Design review of a minibinder against a Microbulbifer CENP-V/GFA domain protein

The target was the CENP-V/GFA domain-containing protein from Microbulbifer.

Target sequence: MKPLLGGCACGQVRYECTEGPLVQFICHCRDCQHTSGGAFMAFIFVPRDRLTYLSGSLHHYDVRAESGRELRRQFCSACGSPISAYWPGAPMVELLTVASLDDQSIFTPSHELWMSRAEDWHPVHPETIKFSEGPDEELVREPVRAYFAAREK

Starting binder sequence: GILRKYLEERKKEFPNYDFSTDEELADKIEEYFDKRYEELKEAGEEIDEEKYEKRTIFVLEFLMMEIEWDGDDEKYKKWSDEELEEFIEETLNN

Predicted complex (target, then binder):
């Protein structure tokens, strides 16, 4: 499989990921709306230890959910492009924004999250499984679990 | 131990995150592996220390991810020893 390559709008941040995507989502939550400046954010999960930042600097902004979960969102320190995010509670994976990928055509989302926050002026993806809020754990967790379990062998 | 050191590094990176559930489960996971380690030694097994350490950390990381995505810390705090052991064995045997 070819590595996933990507970066920011200004070109200073560059990354390479040698494996993934593990899971592919569209999210309509308010935090994703604020981050993207639009109706949603599209992202993929990758194994964090296969992701390498090749150049540039990232700043971060930590968002705390009501559940106590914290998500660290990262963006280019020069141009502000949202690049990635990860959780302290899920240290094995990182989210990459689809907009940061050099080749966005690889994106084939299976799930759409936080439909309760989706705005009517933006049509939803016709082929995704829809969730009012977060996903069914088995649909997200199982592909990630299977990947890491296979690597442990 | 190994898992406490691991979590201390995570706390430095995320000083405002509550790792208390992870710490409680880490202690139980470490007890399981300490007991298993002694059993393997008593049986005369050769133990690759680095691989054993990586396995122990992997189990904690995987459980942390399960808890994060479930969103119900109390469920996992209430696990019996048998439930935790089943999780560990399923995670390692896939």
């Amino acid at each position: 499989m070819k590595p996933l390559l990507g970066g920011c709008a200004c070109g200073q941040v560059r990354y390479e990921c040698t494996e993934g995507p593990l899971v592919q989502f569209i999210c309509h939550c308010r935090d994703c709306q604020h981050t993207s400046g639009g109706a949603f954010m599209a992202f993929i999960f990758v194994p964090r230890d296969r992701l390498t930042y090749l150049s540039g600097s990232l700043h971060h902004y930590d968002v705390r959910a009501e559940s106590g979960r914290e998500l660290r969102r990262q963006f280019c320190s020069a141009c502000g492009s949202p690049i990635s995010a990860y959780w302290p509670g899920a240290p094995m994976v990182e989210l990459l924004t689809v907009a940061s990928l050099d080749d966005q055509s690889i994106f084939t989302p299976s799930h759409e999250l936080w439909m309760s926050r989706a705005e009517d002026w933006h049509p939803v993806h016709p082929e995704t499984i829809k969730f009012s809020e977060g996903p069914d754990e088995e649909l997200v967790r199982e592909p990630v679990r299977a990947y890491f379990a296979a690597r442990e062998k | 131990g190994i898992l406490r050191k691991y979590l201390e590094e995570r706390k430095k990176e995320f000083p405002n995150y509550d790792f208390s559930t992870d710490e409680e489960l880490a202690d139980k996971i470490e007890e399981y592996f300490d007991k298993r380690y002694e059993e393997l030694k008593e049986a005369g097994e050769e133990i690759d220390e680095e691989k054993y350490e990586k396995r122990t950390i992997f189990v904690l990381e995987f459980l942390m991810m399960e808890i994060e995505w479930d969103g119900d810390d109390e469920k996992y705090k209430k696990w019996s020893d048998e439930e935790l052991e089943e999780f560990i064995e399923e995670t390692l045997n896939n």

All structures and binding outcomes here were predicted, not measured.

The first candidate made the swaps Y17T and N93D in the starting binder, which served as the parent. Y17, in a loop, had rested against the target's E70 and P88, while N93 only grazed its K153. If tested, the candidate was expected to come out about level with the parent. T17 still met P88 and hydrogen-bonded to E70, perhaps making up for the missing ring.

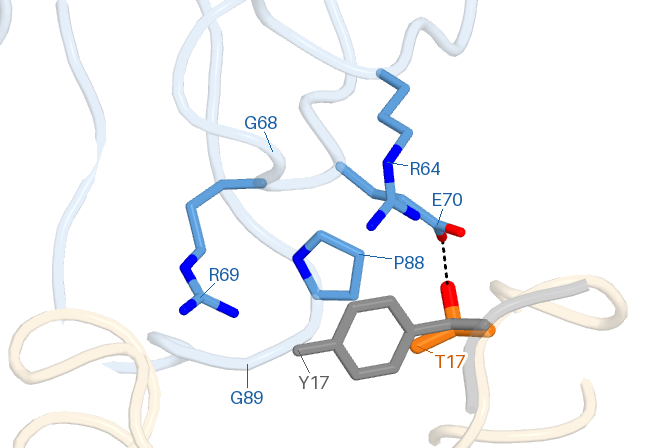
Y17T near target E70 and P88, with the old side chain gray, the new one orange and target residues blue. These views use one predicted model apiece and draw its polar contacts as dashes; only those that persist from model to model count as bonds in the text.

Next came E13Y and I67N. E13, in the first helix, had hydrogen-bonded to the target's Y86, and I67 had brushed its R69. Placed in the parent, the swaps shifted predicted binding unfavorably. Y13 made only a backbone hydrogen bond to target R72, and N67 had no lasting contact. Losing the bond to Y86 may have contributed.

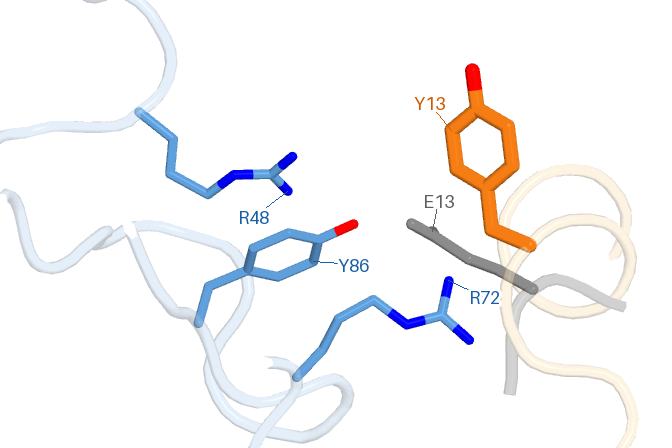
E13Y near target R48, R72 and Y86.

N16G was paired with F58Y. N16 had skimmed the target's R64 and E70, while F58, in the third helix, lay against its M92, F148 and E152. The models suggested that the pair left affinity about where it was. Y58 kept the same partners, so the site apparently had room for a hydroxyl.

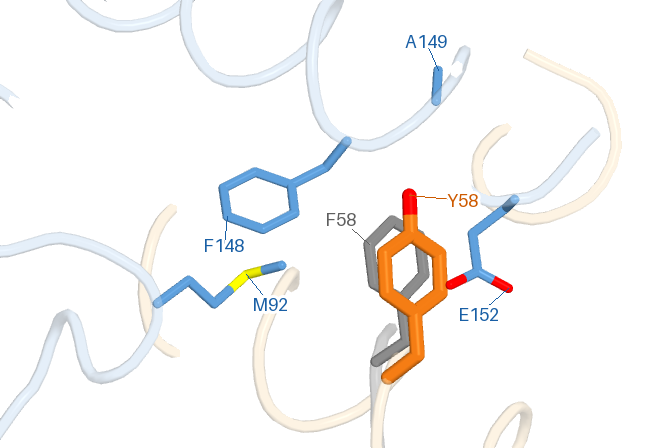
F58Y near target M92, F148 and E152.

F58Y was then combined with E66P, replacing a glutamate that had leaned on the target's R141 and formed a salt bridge with it. With both swaps, the complex was predicted to be far less stable. No reliable binding arrangement emerged. Since F58Y had just been tolerated, proline was the likelier cause, as it removes the charge and tends to disrupt helices.

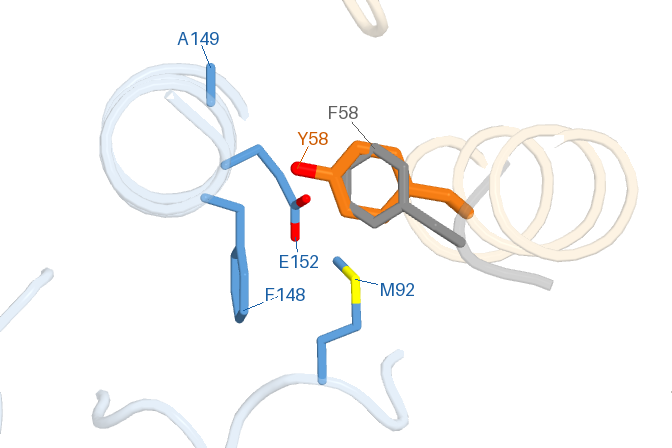
F58Y near target M92, F148, A149 and E152.

E61Q and Y76S followed. E61 had sat against the target's P91 and M92, and Y76, in the fourth helix, had marginal contact with its R141. Predicted affinity went down. Q61 kept both partners, but S76 lost touch with the target, and the binder's M64 left target G89 and P91. Other contacts formed, so the cause remained unclear.

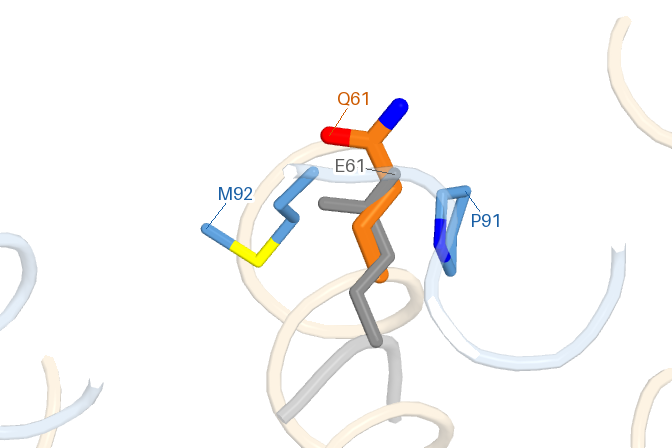
E61Q near target P91 and M92.

Another candidate carried F62M and E68D. F62 had contacted the target's M92 and R145; E68 had lain against its R69, W87 and G89, with a backbone hydrogen bond to R69. The candidate was expected to roughly match the parent. M62 kept only R145. The shorter D68 lost W87 and the backbone bond but formed a salt bridge with R69, possibly an even exchange.

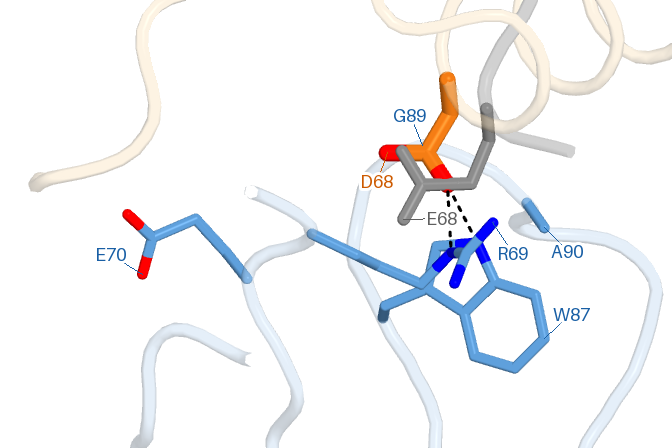
E68D near target R69, W87 and G89.

L60F and K78N changed two binder residues with no persistent target contact. In the parent, they left modelled binding essentially unchanged. Neither new side chain engaged the target, which probably explained the indifference.

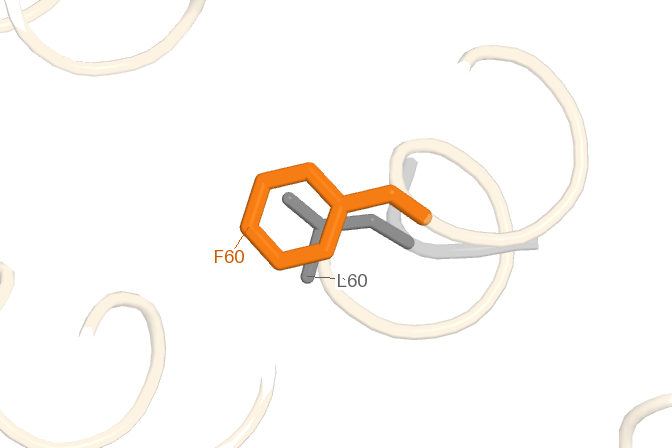
L60F, with no target residue near enough to be drawn.

F14Y and Y17I altered the loop after the first helix, where F14 had nestled against the target's R72, Y86 and P88, and Y17 against its E70 and P88. Computed affinity seemed to stay much as it was. Both new residues still touched P88. Y14 also hydrogen-bonded to Y86, perhaps replacing the bond that the binder's E13 lost.

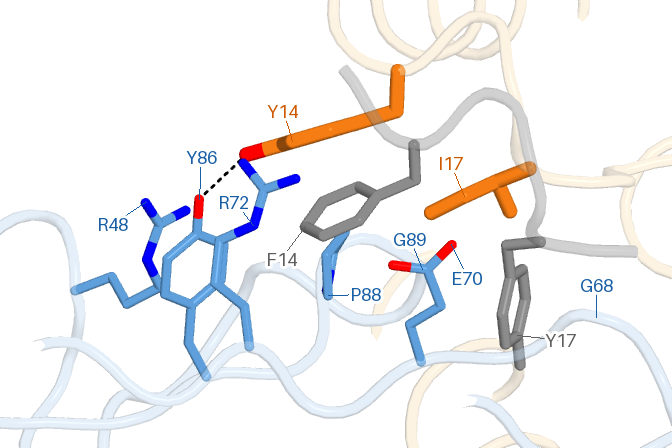
F14Y and Y17I near target E70, R72, Y86 and P88.

F14L was tried with D70E. Besides replacing the same ring, this lengthened D70, which had made a backbone hydrogen bond to the target's E137 despite their like charges. The complex was predicted to be about as stable as before. L14 touched only P88, and the binder's E70 lost the bond while staying near E137. New contacts elsewhere, including binder M65 with target V93, may have compensated.

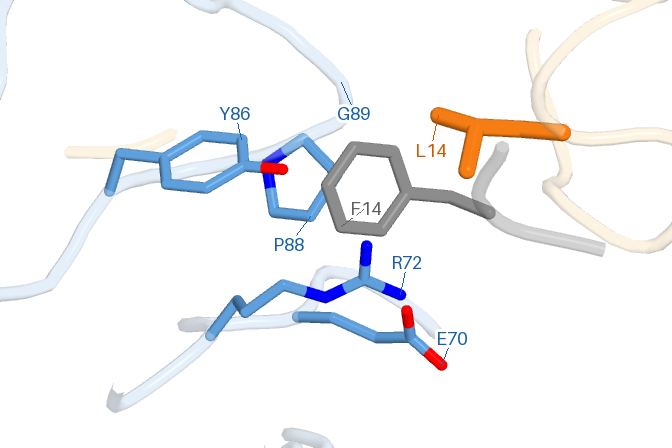
F14L near target R72, Y86 and P88.

Y6Q and E61Y came next. Y6 had grazed the target's P91, and E61 had rested on P91 and M92. Predicted affinity stayed about the same. Q6 fell out of contact, while Y61 kept both partners, suggesting that this nonpolar patch did not require a charge at binder position 61.

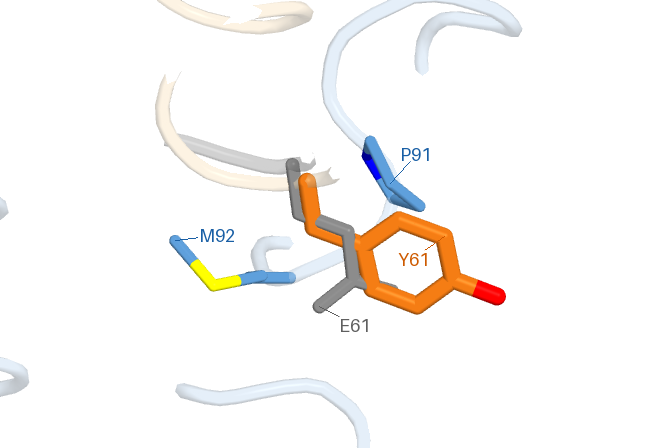
E61Y near target P91 and M92.

F58Y was next joined by E68W. F58 had met the target's M92, F148 and E152, and E68 its R69, W87 and G89. If tested, this candidate was expected to come out far ahead, and it became the parent. Y58 gave up F148. W68 retained the glutamate's partners and backbone bond and added target A90, while the binder's D70 gained a salt bridge with target R141. The broad indole plausibly covered this loop surface better. F58Y's earlier neutral showing pointed toward E68W, though neither swap was tried alone.

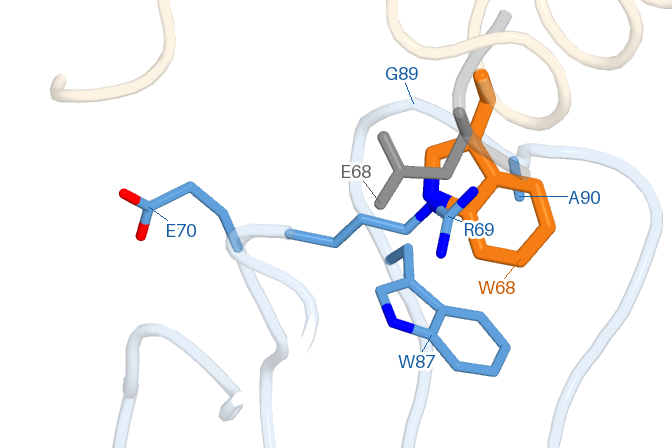
E68W near target R69, W87, G89 and A90.

M64F and W69F were made in this new parent. M64 had pressed on the target's P91; W69 had lain on its V140 and R141, with a backbone hydrogen bond to its R69. The swaps shifted predicted binding very unfavorably. F69 kept those contacts, but F64 only skimmed target G89 and P91, and the binder's M65 lost target A90 and V93. A rigid ring at 64, or a smaller one at 69, may have unsettled the helix's fit.

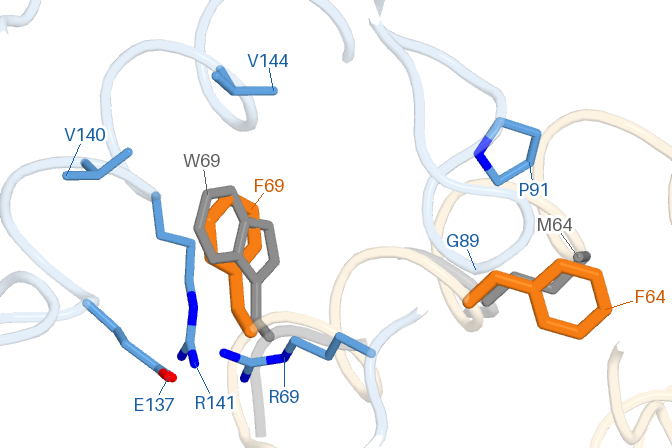
W69F and M64F near target R69, P91, V140 and R141.

E13Y returned alongside F14N. E13 had hydrogen-bonded to the target's Y86 and, through its backbone, to R72, while F14 had contacted both and P88. The models indicated lower affinity. Y13 kept only the backbone bond, and N14 bonded to Y86 and touched P88 but lost R72. Both candidates containing E13Y had now fallen behind, hinting that glutamate suited this polar spot better.

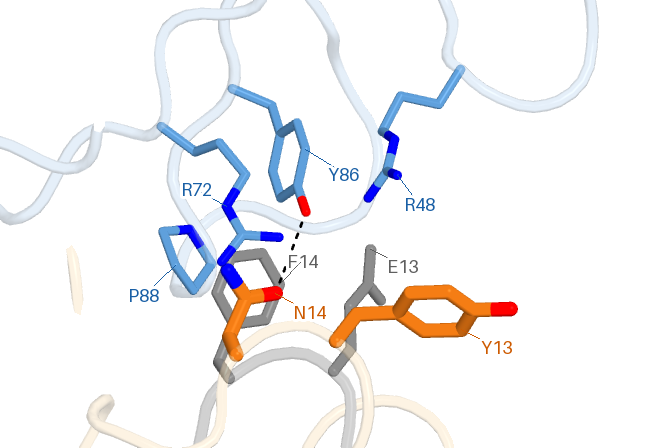
F14N and E13Y near target R72, Y86 and P88.

F62H and M65L both lay in the third helix. F62 had leaned on the target's R145, and M65 had stretched across its A90, P91, M92 and V93. The resulting complex was predicted to be less stable. H62 met M92 and F148 instead, and L65 kept only A90. Branched leucine probably could not follow the target's surface as flexible methionine had, although the histidine may also have mattered.

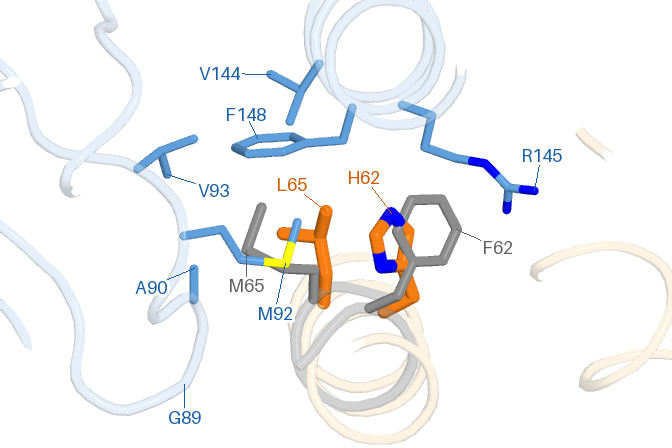
M65L and F62H near target A90, M92, V93, R145 and F148.

F19I was paired with Y58T. F19 had only brushed the target's P88, whereas Y58 had rested on its M92 and E152. Predicted affinity dropped sharply. I19 made no lasting contact, and T58 scarcely reached either partner. Threonine was probably too small for a site that had accepted both phenylalanine and tyrosine, though F19I could have shared responsibility.

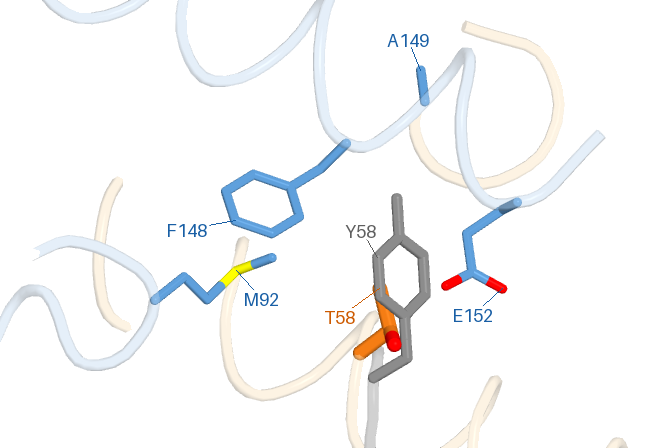
Y58T near target M92, F148 and E152.

F14L reappeared with T91M. F14 had contacted the target's R72, Y86 and P88, while T91, in the binder's fifth helix, had no regular target partner. The candidate was expected to fall far behind the parent. L14 again kept only P88, M91 grazed target A149 and E152, and the binder's R10 lost its hydrogen bond to the P88 backbone. F14L had been tolerated earlier, so T91M or the changed parent may have made the difference.

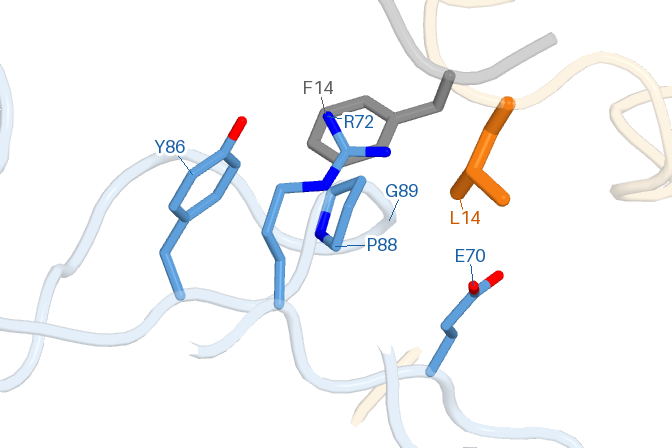
F14L near target E70, R72, Y86 and P88.

R10V was combined with F14D. R10 had hydrogen-bonded to the target's P88 backbone and touched P91, though near the like-charged R48; F14 had covered R72, Y86 and P88. Together the swaps greatly weakened modelled binding. V10 hardly reached P88, D14 brought a negative charge near target E70, and the binder's Y17 lost its contacts. Repulsion and the missing hydrogen bond were both plausible causes.

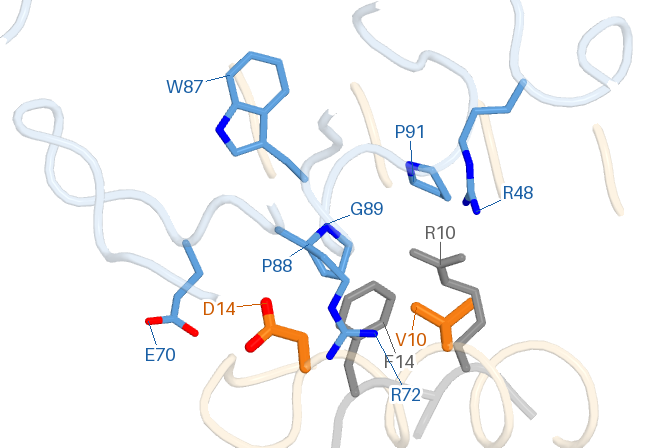
F14D and R10V near target R48, E70, P88 and P91.

G71W and N94Y changed two loop positions. G71, just past the third helix, had made no sustained target contact, and the C-terminal N94 had skimmed the target's A149 and K153. The pair appeared to leave predicted affinity higher, and both swaps were kept. W71 hydrogen-bonded to the target's S67 backbone and lay against its G68 and R69, while Y94 settled on A149. Either ring, or both, may have helped by extending the interface.

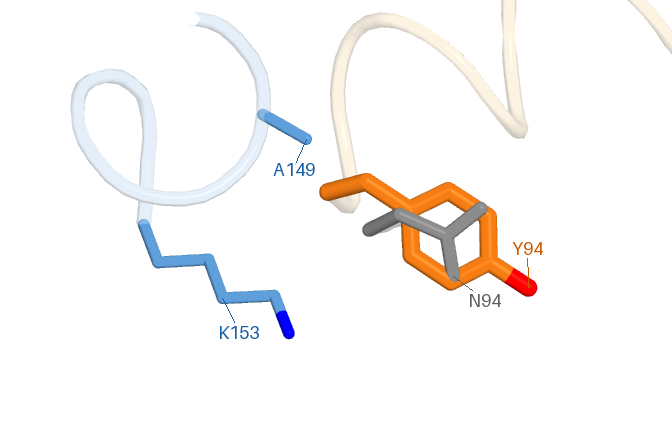
N94Y near target A149 and K153.

That candidate was the best overall. It carried F58Y, E68W, G71W and N94Y and was predicted to bind far better than the starting design, with a confidently modelled interface.

Final binder sequence: GILRKYLEERKKEFPNYDFSTDEELADKIEEYFDKRYEELKEAGEEIDEEKYEKRTIYVLEFLMMEIWWDWDDEKYKKWSDEELEEFIEETLNY

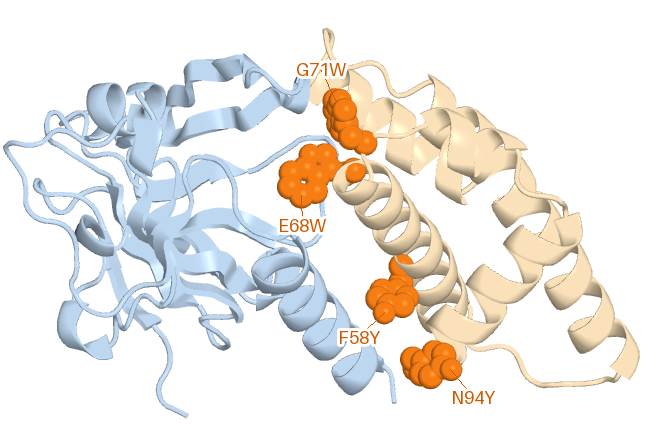
The final complex, with the target pale blue, the binder pale orange and side chains that differ from the start as orange spheres.

Overall, the predictions favored a binder whose third helix covered the target's stretch from W87 to V93 and the nearby helical face from V140 to E152. They favored an aromatic ring at binder position 58, methionine at 64 and 65, and tryptophan at 68 and 69, with acidic residues at 66 and 70 to pair with target R141. Around target Y86 and P88, they favored the binder's R10 and E13 for hydrogen bonds and a ring at 14 for packing. Aromatics at 71 and 94 added contacts at the edges, while positions 17, 61 and 62 accepted some variation.

The swaps to avoid were proline at 66, threonine at 58, tyrosine at 13, leucine at 65, and the pairs M64F with W69F, R10V with F14D, F14L with T91M, and E61Q with Y76S. Because every candidate carried two swaps, these single-position preferences remained inferences.